# Nanobody substitutions at the surface of a MOSC domain-containing protein

The target is a bacterial MOSC domain-containing protein.

Target sequence: MKSLESLIGELDYILQSPSRKGSLELITVRPKENERLELKEGHITKSDGVEGDNWKFRKSRHTPDGSPDPETQINIMNARVIDSITSRQDEWKKAGDQLFVNFDITEKNLPAGSQFKIGNEVVLEVSAQPHTGCGKFKDRFGPDALKFVNHKDYKELRLRGINAFVIQEGTVRPGDEINKIS

Starting nanobody, numbered sequentially along its chain: QVQLQESGGGLVQAGDSLRLSCAASGRTTKFFDMGWFRQAPGKEREFVAGISADGSSTHYADFVKGRFTISRDNVKNTVYLQMNSLKPEDTAVYYCAASRLILVDWSESRFDYWGQGTQVTVSS

A model of the two together, with the target as the first chain:
């Protein structure tokens, strides 16, 4: 596992992520806790987020009744960040995110409320609800990876990822282009 | 960690074609700039061809312009060098190389990862 110093040294690579035309690199779902399944295509719906994911069955402390938080429907991580944390692409899904993107998801490029298109149909909106690392992330990638993605000096870079929710439904595939709508 | 493995070298006659392949294992190279270098006996290693991560730009050394074509398949994590109209002076060990960062030049020192090389021998 890489040290925190080594991970910070990857920031130059991470910051070269495309800011205008990105690409979808990997689609995964969580059928159950601690299970991960890579998909050849993702069906994006307002009811499920990514069809096959367990988001709609998860309890949330951010809703009065504990129902799934609409603002956290889809978790998205920058592909270069996870590539820097683990050198094995088959390990990316352990992060728990549904979409991995070669795209600049920083606050500067993609502020909360921004909408972006994946492929020809799907539109997502960036949630104001932050996506931060937790104990499960530490257990999977180690303490230095957790310190890296939660690093106070880089909060605007969103190294752990973003939350998003579905504006327009459709199907996405790895290789699909990502474009900002505004 | 990236491991680069070249293949496709061999012995051919002048005028023949060869296609070299560079397969990457471990870490994906689809976000890296990639290049080919060569080293003839008793000479310094020299740049042959380079390709950007997204494949949108290619660069060639003056001596190979028009004869060689670099390409990449990011699904297969592989870079190719199509070598046509080979000459005896193309005889060298050919190396694949990768850079994590967007290259401002194709100097040898910019590349982070190197393959072991594959021998190309062109007889007259």
């Amino acid at each position: 596992m890489k040290s925190l110093e080594s991970l910070i040294g990857e920031l130059d690579y991470i910051l070269q992520s495309p800011s205008r035309k990105g690409s979808l690199e990997l689609i995964t779902v969580r059928p159950k806790e601690n299970e991960r399944l890579e998909l050849k295509e993702g069906h994006i719906t307002k009811s499920d987020g990514v069809e096959g994911d367990n988001w709609k069955f998860r309890k949330s402390r951010h809703t009065p009744d504990g129902s799934p938080d609409p603002e956290t429907q889809i978790n998205i991580m920058n592909a270069r960040v996870i590539d820097s944390i683990t050198s094995r692409q088959d390990e990316w899904k352990k992060a728990g995110d549904q979409l991995f993107v070669n795209f600049d998801i920083t606050e500067k490029n993609l502020p909360a409320g921004s909408q972006f298109k994946i492929g020809n149909e799907v539109v997502l909106e960036v949630s104001a609800q932050p996506h931060t690392g937790c104990g499960k992330f530490k257990d999977r990638f180690g303490p230095d990876a957790l310190k890296f993605v939660n690093h106070k000096d880089y909060k605007e870079l969103r190294l752990r990822g973003i939350n998003a929710f579905v504006i327009q439904e459709g199907t996405v595939r790895p290789g699909d282009e990502i474009n900002k709508i505004s | 960690q990236v491991q680069l493995q070249e293949s496709g070298g061999g012995l051919v006659q002048a005028g023949d074609s060869l296609r070299l392949s560079c397969a990457a294992s471990g870490r994906t190279t689809k976000f890296f700039d990639m290049g080919w270098f060569r080293q003839a006996p008793g000479k310094e290693r020299e740049f042959v061809a380079g390709i950007s991560a997204d494949g949108s730009s290619t660069h060639y050394a003056d001596f190979v312009k028009g004869r060689f074509t670099i390409s990449r398949d990011n699904v297969k994590n592989t870079v190719y060098l199509q070598m046509n109209s080979l000459k005896p002076e193309d005889t060298a060990v050919y190396y694949c190389a990768a850079s994590r960062l967007i290259l401002v030049d194709w100097s040898e020192s910019r590349f982070d990862y190197w393959g072991q090389g594959t021998q190309v021998t062109v007889s007259s």

All structures and binding effects described here are model predictions, and none is an experimental finding.

## 1. Variant T28G

T28G removes the side chain of Thr28, a residue in the binder's CDR1 loop that only grazes the target's Asp83, Gln89 and Trp92. Modeling suggests a large loss of affinity relative to the starting design, which remains the reference.

The variant cannot be placed on the target with confidence. Such light contacts hardly explain the loss, although glycine's backbone freedom may loosen the loop.

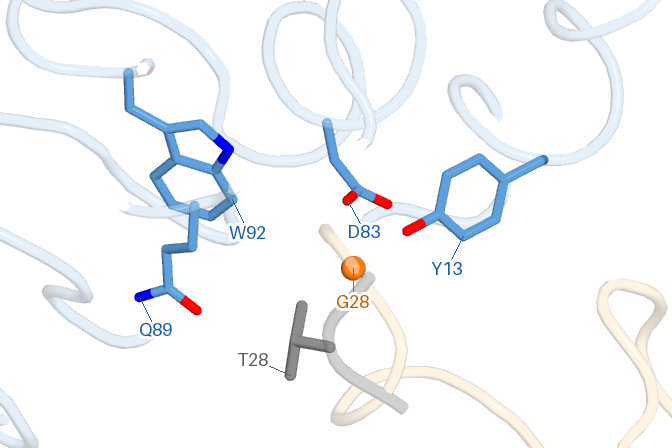
T28G laid onto the reference pose, with the old side chain in gray, the new residue in orange and the target's Tyr13, Asp83, Gln89 and Trp92 in blue. Here and below, any dashes link polar atoms that lie close in one sampled model; only those that persist from model to model count as bonds in the text.

## 2. Variant L101I

Leu101, in the binder's CDR3, rests against Asp12 and Tyr13 on a target helix. After L101I, the predicted interface is less stable, and leucine is retained.

No reliable binding geometry emerges. Isoleucine matches leucine in size and hydrophobicity but branches closer to the backbone, so shape probably matters here.

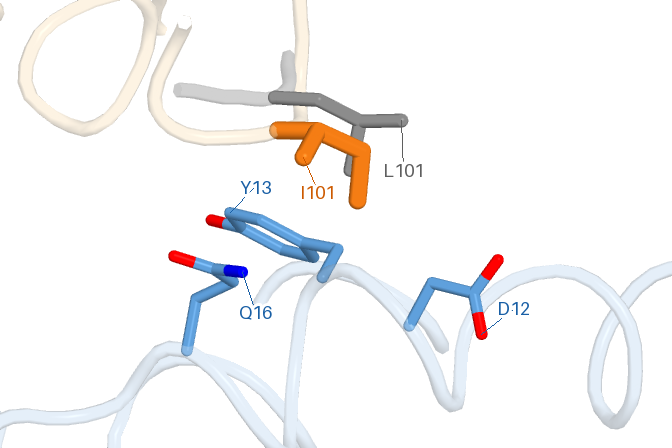
L101I beside the target's Asp12, Tyr13 and Gln16.

## 3. Variant F31H

F31H replaces a CDR1 phenylalanine nestled among the target's Tyr13, Glu25, Ala79, Arg80, Trp92 and Asn102. Assessed against the target, the variant shows a large drop in predicted affinity and is set aside.

Its position on the target is uncertain. Histidine keeps a flat ring, but a smaller, more polar one that may pay a greater price for leaving water.

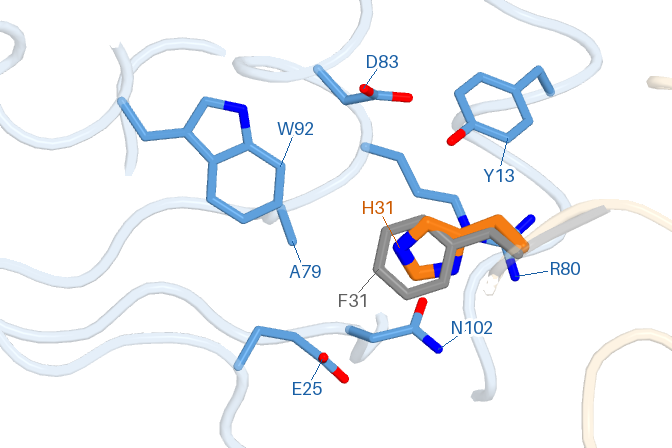
F31H laid onto the reference pose among the target's Tyr13, Glu25, Ala79, Arg80, Trp92 and Asn102.

## 4. Variant L101S

L101S puts a small polar residue where the binder's leucine meets the target's Asp12 and Tyr13. Judged against the reference, it confers greatly diminished binding in the model.

The complex is too uncertain to assign contacts. Serine fares worse than isoleucine, suggesting that this position needs nonpolar bulk as well as leucine's shape.

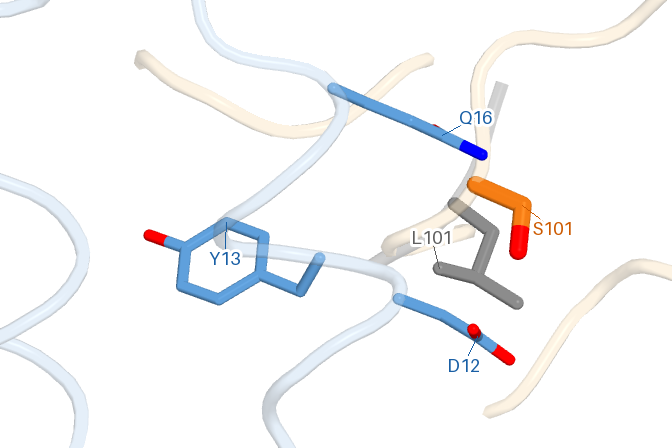
L101S near the target's Asp12, Tyr13 and Gln16.

## 5. Variant K30H

Lys30 of CDR1 forms a salt bridge with Glu25 on a target strand. With K30H in place, the reference is predicted to remain by far the better binder.

The model finds no dependable arrangement for the variant. Histidine is shorter than lysine and mostly uncharged at neutral pH, so it probably cannot sustain the ion pair.

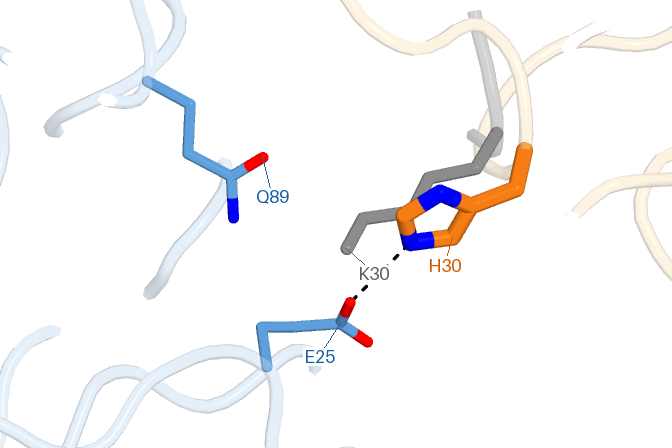
K30H with the target's Glu25 and Gln89.

## 6. Variant F31A

F31A trims the binder's Phe31 to a methyl group, removing the ring that touches the target's Tyr13, Trp92 and neighboring residues. Modeling suggests that the binder loses much of its affinity, so phenylalanine stays.

The placement is again unreliable. Alanine is nonpolar but presumably leaves the site largely empty. Taken with F31H, this points to a need for both size and hydrophobicity.

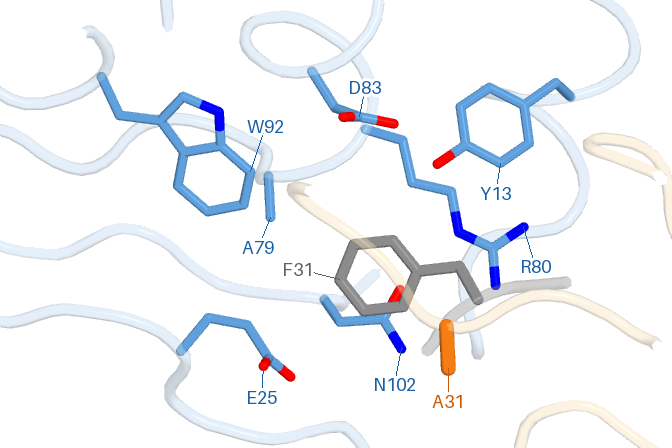
F31A laid onto the reference pose, facing the target's Tyr13, Glu25, Ala79, Arg80, Trp92 and Asn102.

## 7. Variant K30S

K30S substitutes a short, neutral side chain for the binder lysine that pairs with the target's Glu25. The resulting interface is predicted to be much less stable, and the reference is unchanged.

No trustworthy pose is found. Serine and histidine can both form hydrogen bonds, so their shared loss suggests that polarity cannot replace lysine's reach and charge.

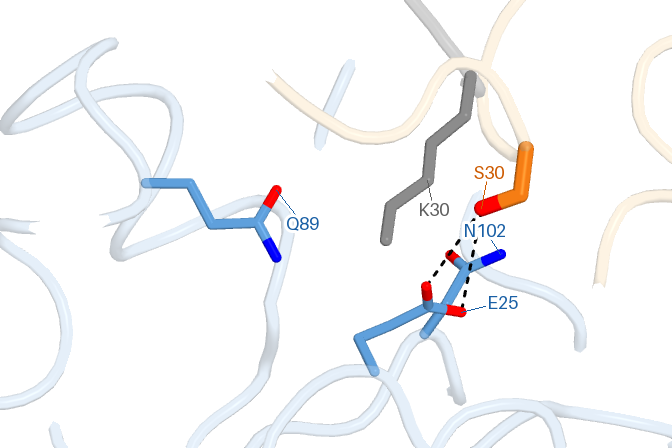
K30S near the target's Glu25, Gln89 and Asn102.

## 8. Variant G26H

G26H adds an imidazole side chain at Gly26 of CDR1, which makes only glancing contact with Ser87 in a target loop. The variant shows a gain in predicted affinity and becomes the new reference.

His26 hydrogen bonds to the backbone of the target's Ser87 and lies against Gln89 and Trp92. The binder also shifts. The backbones of its Ser25 and Arg27 now hydrogen bond to the target's Gln89, and the Arg27 side chain bonds to that residue's backbone. Arg27 gives up a salt bridge with the target's Glu10 and contact with Asp83, but escapes the like charge of Lys2. The gain probably reflects both the added ring and this rearranged network.

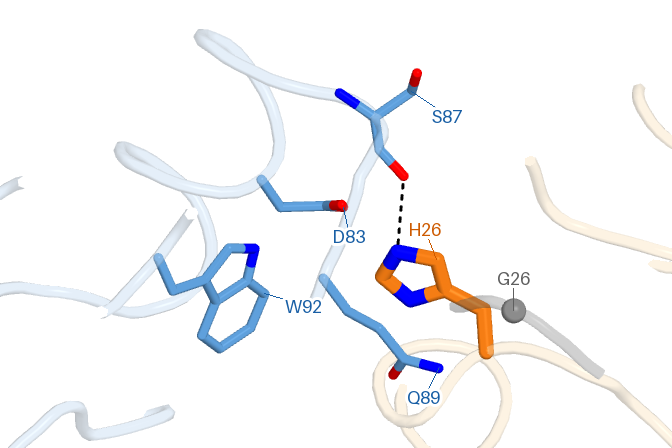
G26H, with the old binder laid onto the new pose, beside the target's Asp83, Ser87, Gln89 and Trp92.

## 9. Variant H26N

H26N exchanges the binder's new ring, which touches the target's Ser87, Gln89 and Trp92, for an amide. Compared with the G26H reference, it confers diminished predicted binding and is not kept.

Asn26 still rests against Gln89 but loses the Ser87 hydrogen bond and the Trp92 contact. The smaller amide apparently cannot span the same site.

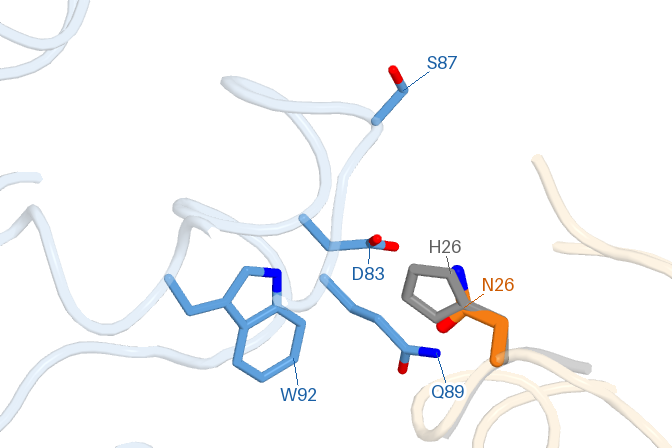
H26N with the target's Asp83, Ser87, Gln89 and Trp92.

## 10. Variant T28E

In the shifted pose, the binder's Thr28 sits against the target's Asp83 and Trp92. If T28E is made, the reference is expected to remain much the stronger binder.

The variant has no well-defined placement. A carboxylate near Asp83 may be repelled, but charge cannot explain the earlier glycine result. A need for threonine's compact, branched shape would fit both.

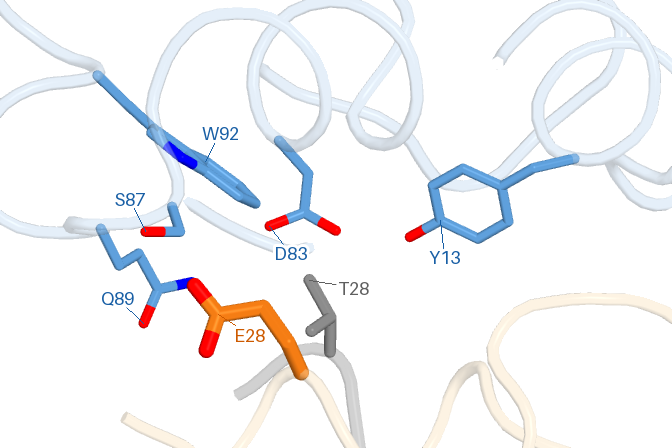
T28E among the target's Tyr13, Asp83, Ser87, Gln89 and Trp92.

## 11. Variant H26Y

H26Y places a larger aromatic ring where the binder's His26 bonds to the target's Ser87 and contacts Gln89 and Trp92. Modeling suggests that the binder loses affinity, and histidine is retained.

The pose shifts, leaving Tyr26 with only a backbone-to-backbone hydrogen bond to the target's Arg88. The binder's Arg27 gains a salt bridge with Asp83 and contact with Ser87, but both it and Ser25 lose their hydrogen bonds to Gln89. Tyrosine may be too large for the arrangement that histidine supports.

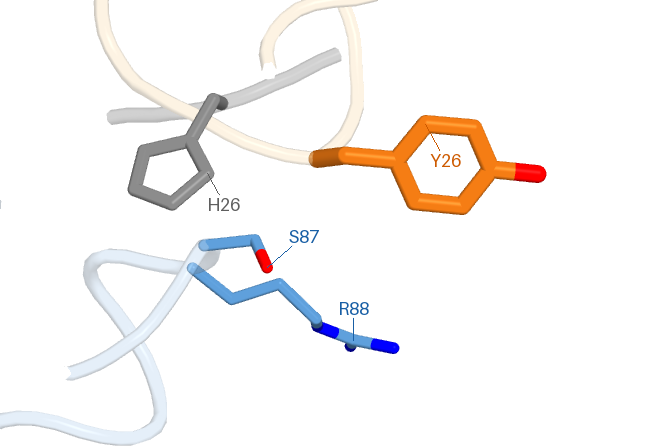
H26Y, with the old binder laid onto the new pose, beside the target's Ser87 and Arg88.

## 12. Variant F31T

The binder's Phe31 now lies against the target's Glu25, Ala79, Arg80 and Asn102. After F31T, the modeled interface is far less stable, so the substitution is dropped.

The prediction settles on no clear binding mode. Threonine is smaller and more polar than phenylalanine, and the result agrees with F31H and F31A: a large nonpolar ring seems necessary in either pose.

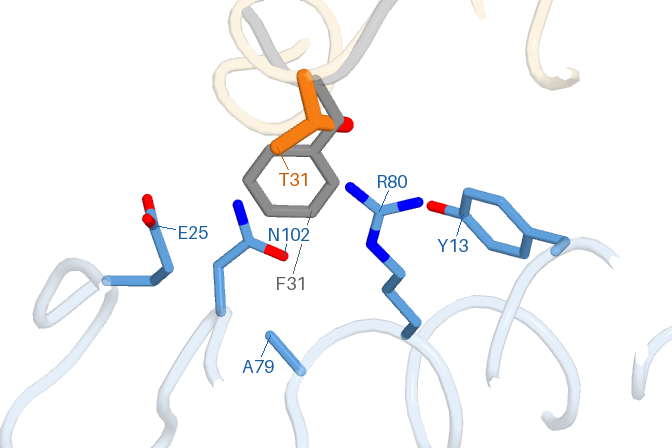
F31T laid onto the reference pose near the target's Tyr13, Glu25, Ala79, Arg80 and Asn102.

## 13. Variant F32K

F32K introduces a flexible, charged side chain at Phe32 of CDR1, whose ring meets the target's Tyr13. The variant shows a steep fall in predicted affinity, and the reference stands.

Its contacts cannot be assigned reliably. Losing the aromatic pairing is a likely cause, although phenylalanine may also help shape the binder's loop.

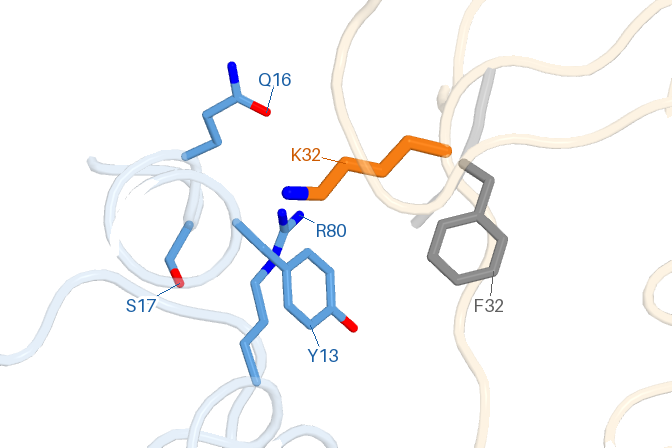
F32K laid onto the reference pose near the target's Tyr13, Gln16, Ser17 and Arg80.

## 14. Variant I102N

Ile102 of CDR3 rests against the target's Gln16 and hydrogen bonds to it through the binder's backbone. Judged against the reference, I102N confers improved predicted binding. It is carried forward with G26H as the new reference.

The binder's Asn102 makes the same contacts as isoleucine, so these do not explain the gain. An amide may simply suit the polar surroundings of Gln16 better.

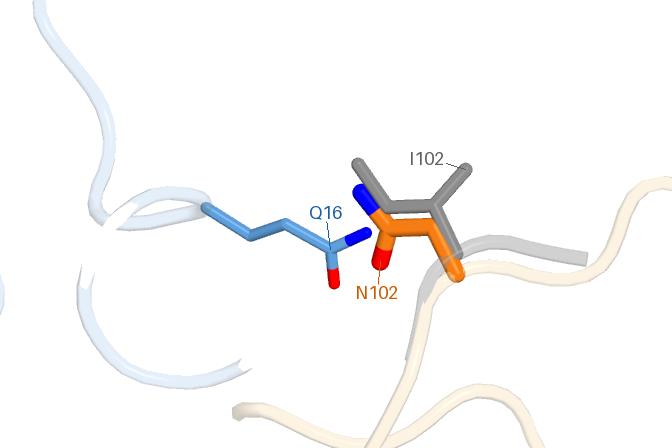
I102N beside the target's Gln16.

## 15. Variant R27K

Arg27 of CDR1 lies against the target's Leu26, Gln89 and Trp92, and hydrogen bonds to Gln89 through both backbone and side chain. With R27K, the G26H/I102N reference is predicted to remain the better binder.

Lys27 keeps its backbone bond and contact with Gln89 but loses the other interactions. The binder's Ser25 also releases Gln89, and its Gln1 leaves the target's Arg88. A new hydrogen bond from Thr28 to the target's Asp83 and contact between Phe31 and the target's Tyr13 do not appear to compensate. Since charge is conserved, arginine's broad, flat guanidinium group is probably what matters.

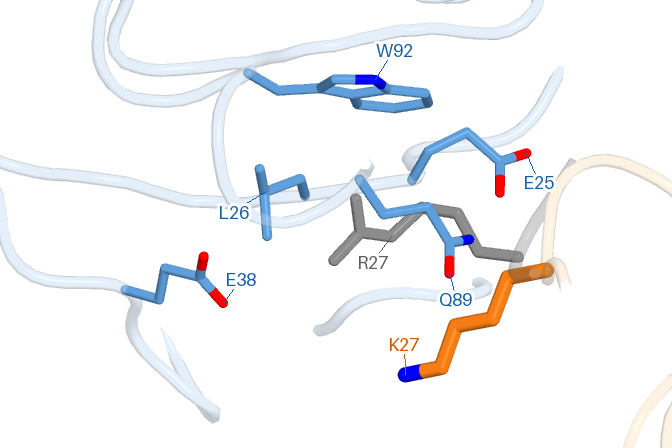
R27K with the target's Glu25, Leu26, Glu38, Gln89 and Trp92.

## 16. Variant R27H

R27H puts a short ring in place of the binder arginine that spans the target's Leu26, Gln89 and Trp92. Modeling suggests a large loss of affinity, and arginine stays.

His27 hydrogen bonds to Gln89 and touches Trp92, but loses Leu26 and both original hydrogen bonds. The binder's Ser25 and His26 lose their hold on Gln89, and its Gln1 leaves Arg88, while its Asn102 adds a hydrogen bond to the target's Gln16. Lysine offers length and charge, and histidine a flat face, but the site seems to need them together.

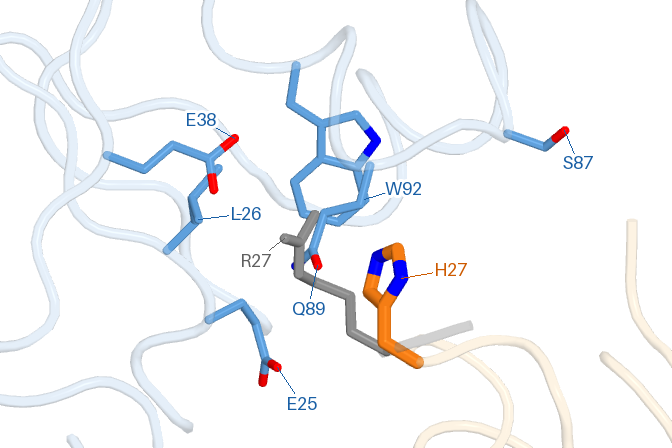
R27H with the target's Glu25, Leu26, Glu38, Ser87, Gln89 and Trp92.

## 17. Variant T28Y

T28Y brings a bulky aromatic group to the binder position resting against the target's Asp83 and Trp92. The predicted interface is much less stable, and threonine is retained.

No convincing pose results. Tyrosine may crowd the site. With glycine and glutamate also poorly tolerated, threonine probably combines a close fit with support for the loop's shape.

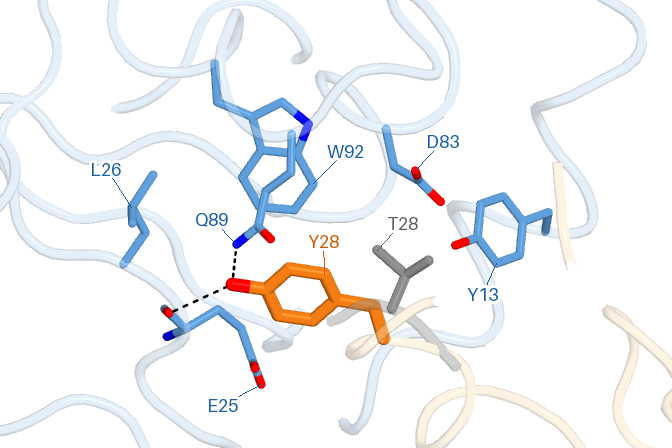
T28Y among the target's Tyr13, Glu25, Leu26, Asp83, Gln89 and Trp92.

## 18. Variant H26D

H26D places a carboxylate where the binder's His26 engages the target's Ser87, Gln89 and Trp92. The variant shows a large loss of predicted affinity and is not adopted.

Asp26 touches and hydrogen bonds to Gln89 but loses Ser87 and Trp92, as asparagine and tyrosine do. The binder also loses contacts from Gln1, Ser25 and Arg27 to the target's Arg88, Gln89 and Leu26, respectively. Aspartate cannot donate a hydrogen bond to a backbone carbonyl, and burying its charge may add to the cost.

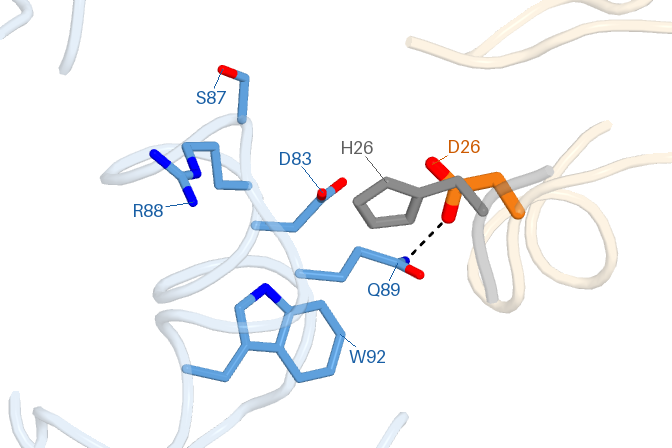
H26D beside the target's Asp83, Ser87, Arg88, Gln89 and Trp92.

## What the target favors

The best design is G26H/I102N. It is predicted to bind far better than the starting nanobody, although its modeled interface is only moderately confident.

Final sequence: QVQLQESGGGLVQAGDSLRLSCAASHRTTKFFDMGWFRQAPGKEREFVAGISADGSSTHYADFVKGRFTISRDNVKNTVYLQMNSLKPEDTAVYYCAASRLNLVDWSESRFDYWGQGTQVTVSS

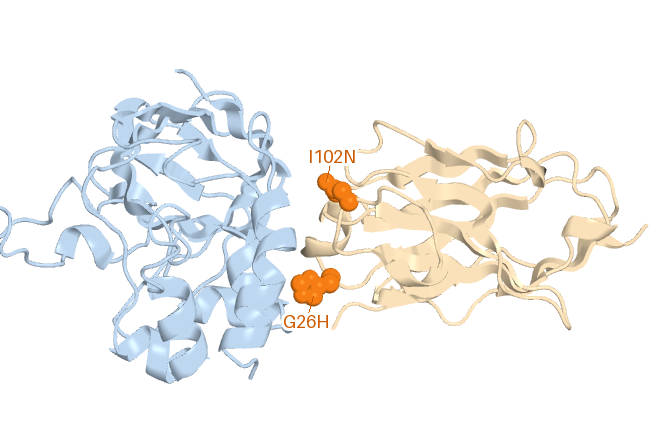
The final complex, with the target in pale blue, the binder in pale orange and the side chains changed by G26H/I102N as orange spheres.

CDR1 carries much of the interface. The predictions favor histidine at binder position 26, bonding to the target's Ser87 backbone while lying against Gln89 and Trp92, and arginine at 27, joining Ser25 in hydrogen bonds to the target's Gln89. They favor compact threonine at 28 and a long, positive lysine at 30 to pair with the target's Glu25. Phenylalanine is preferred at 31, against the target's Ala79 and Arg80, and at 32, against its Tyr13.

In CDR3, the predictions favor leucine at 101 against the target's Asp12 and Tyr13, and polar asparagine at 102 beside its Gln16. The binder's Arg100 forms salt bridges with the target's Glu10 and Asp83 despite lying near Lys2, but its importance is untested.

The modeled results argue against acidic residues at binder positions 26 and 28, tyrosine at either, and glycine at 28. They also disfavor removing the charge at 30 or the nonpolar bulk at 31, 32 and 101. Even R27K and L101I lower predicted affinity, so this target appears to select for side-chain shape as well as chemical class.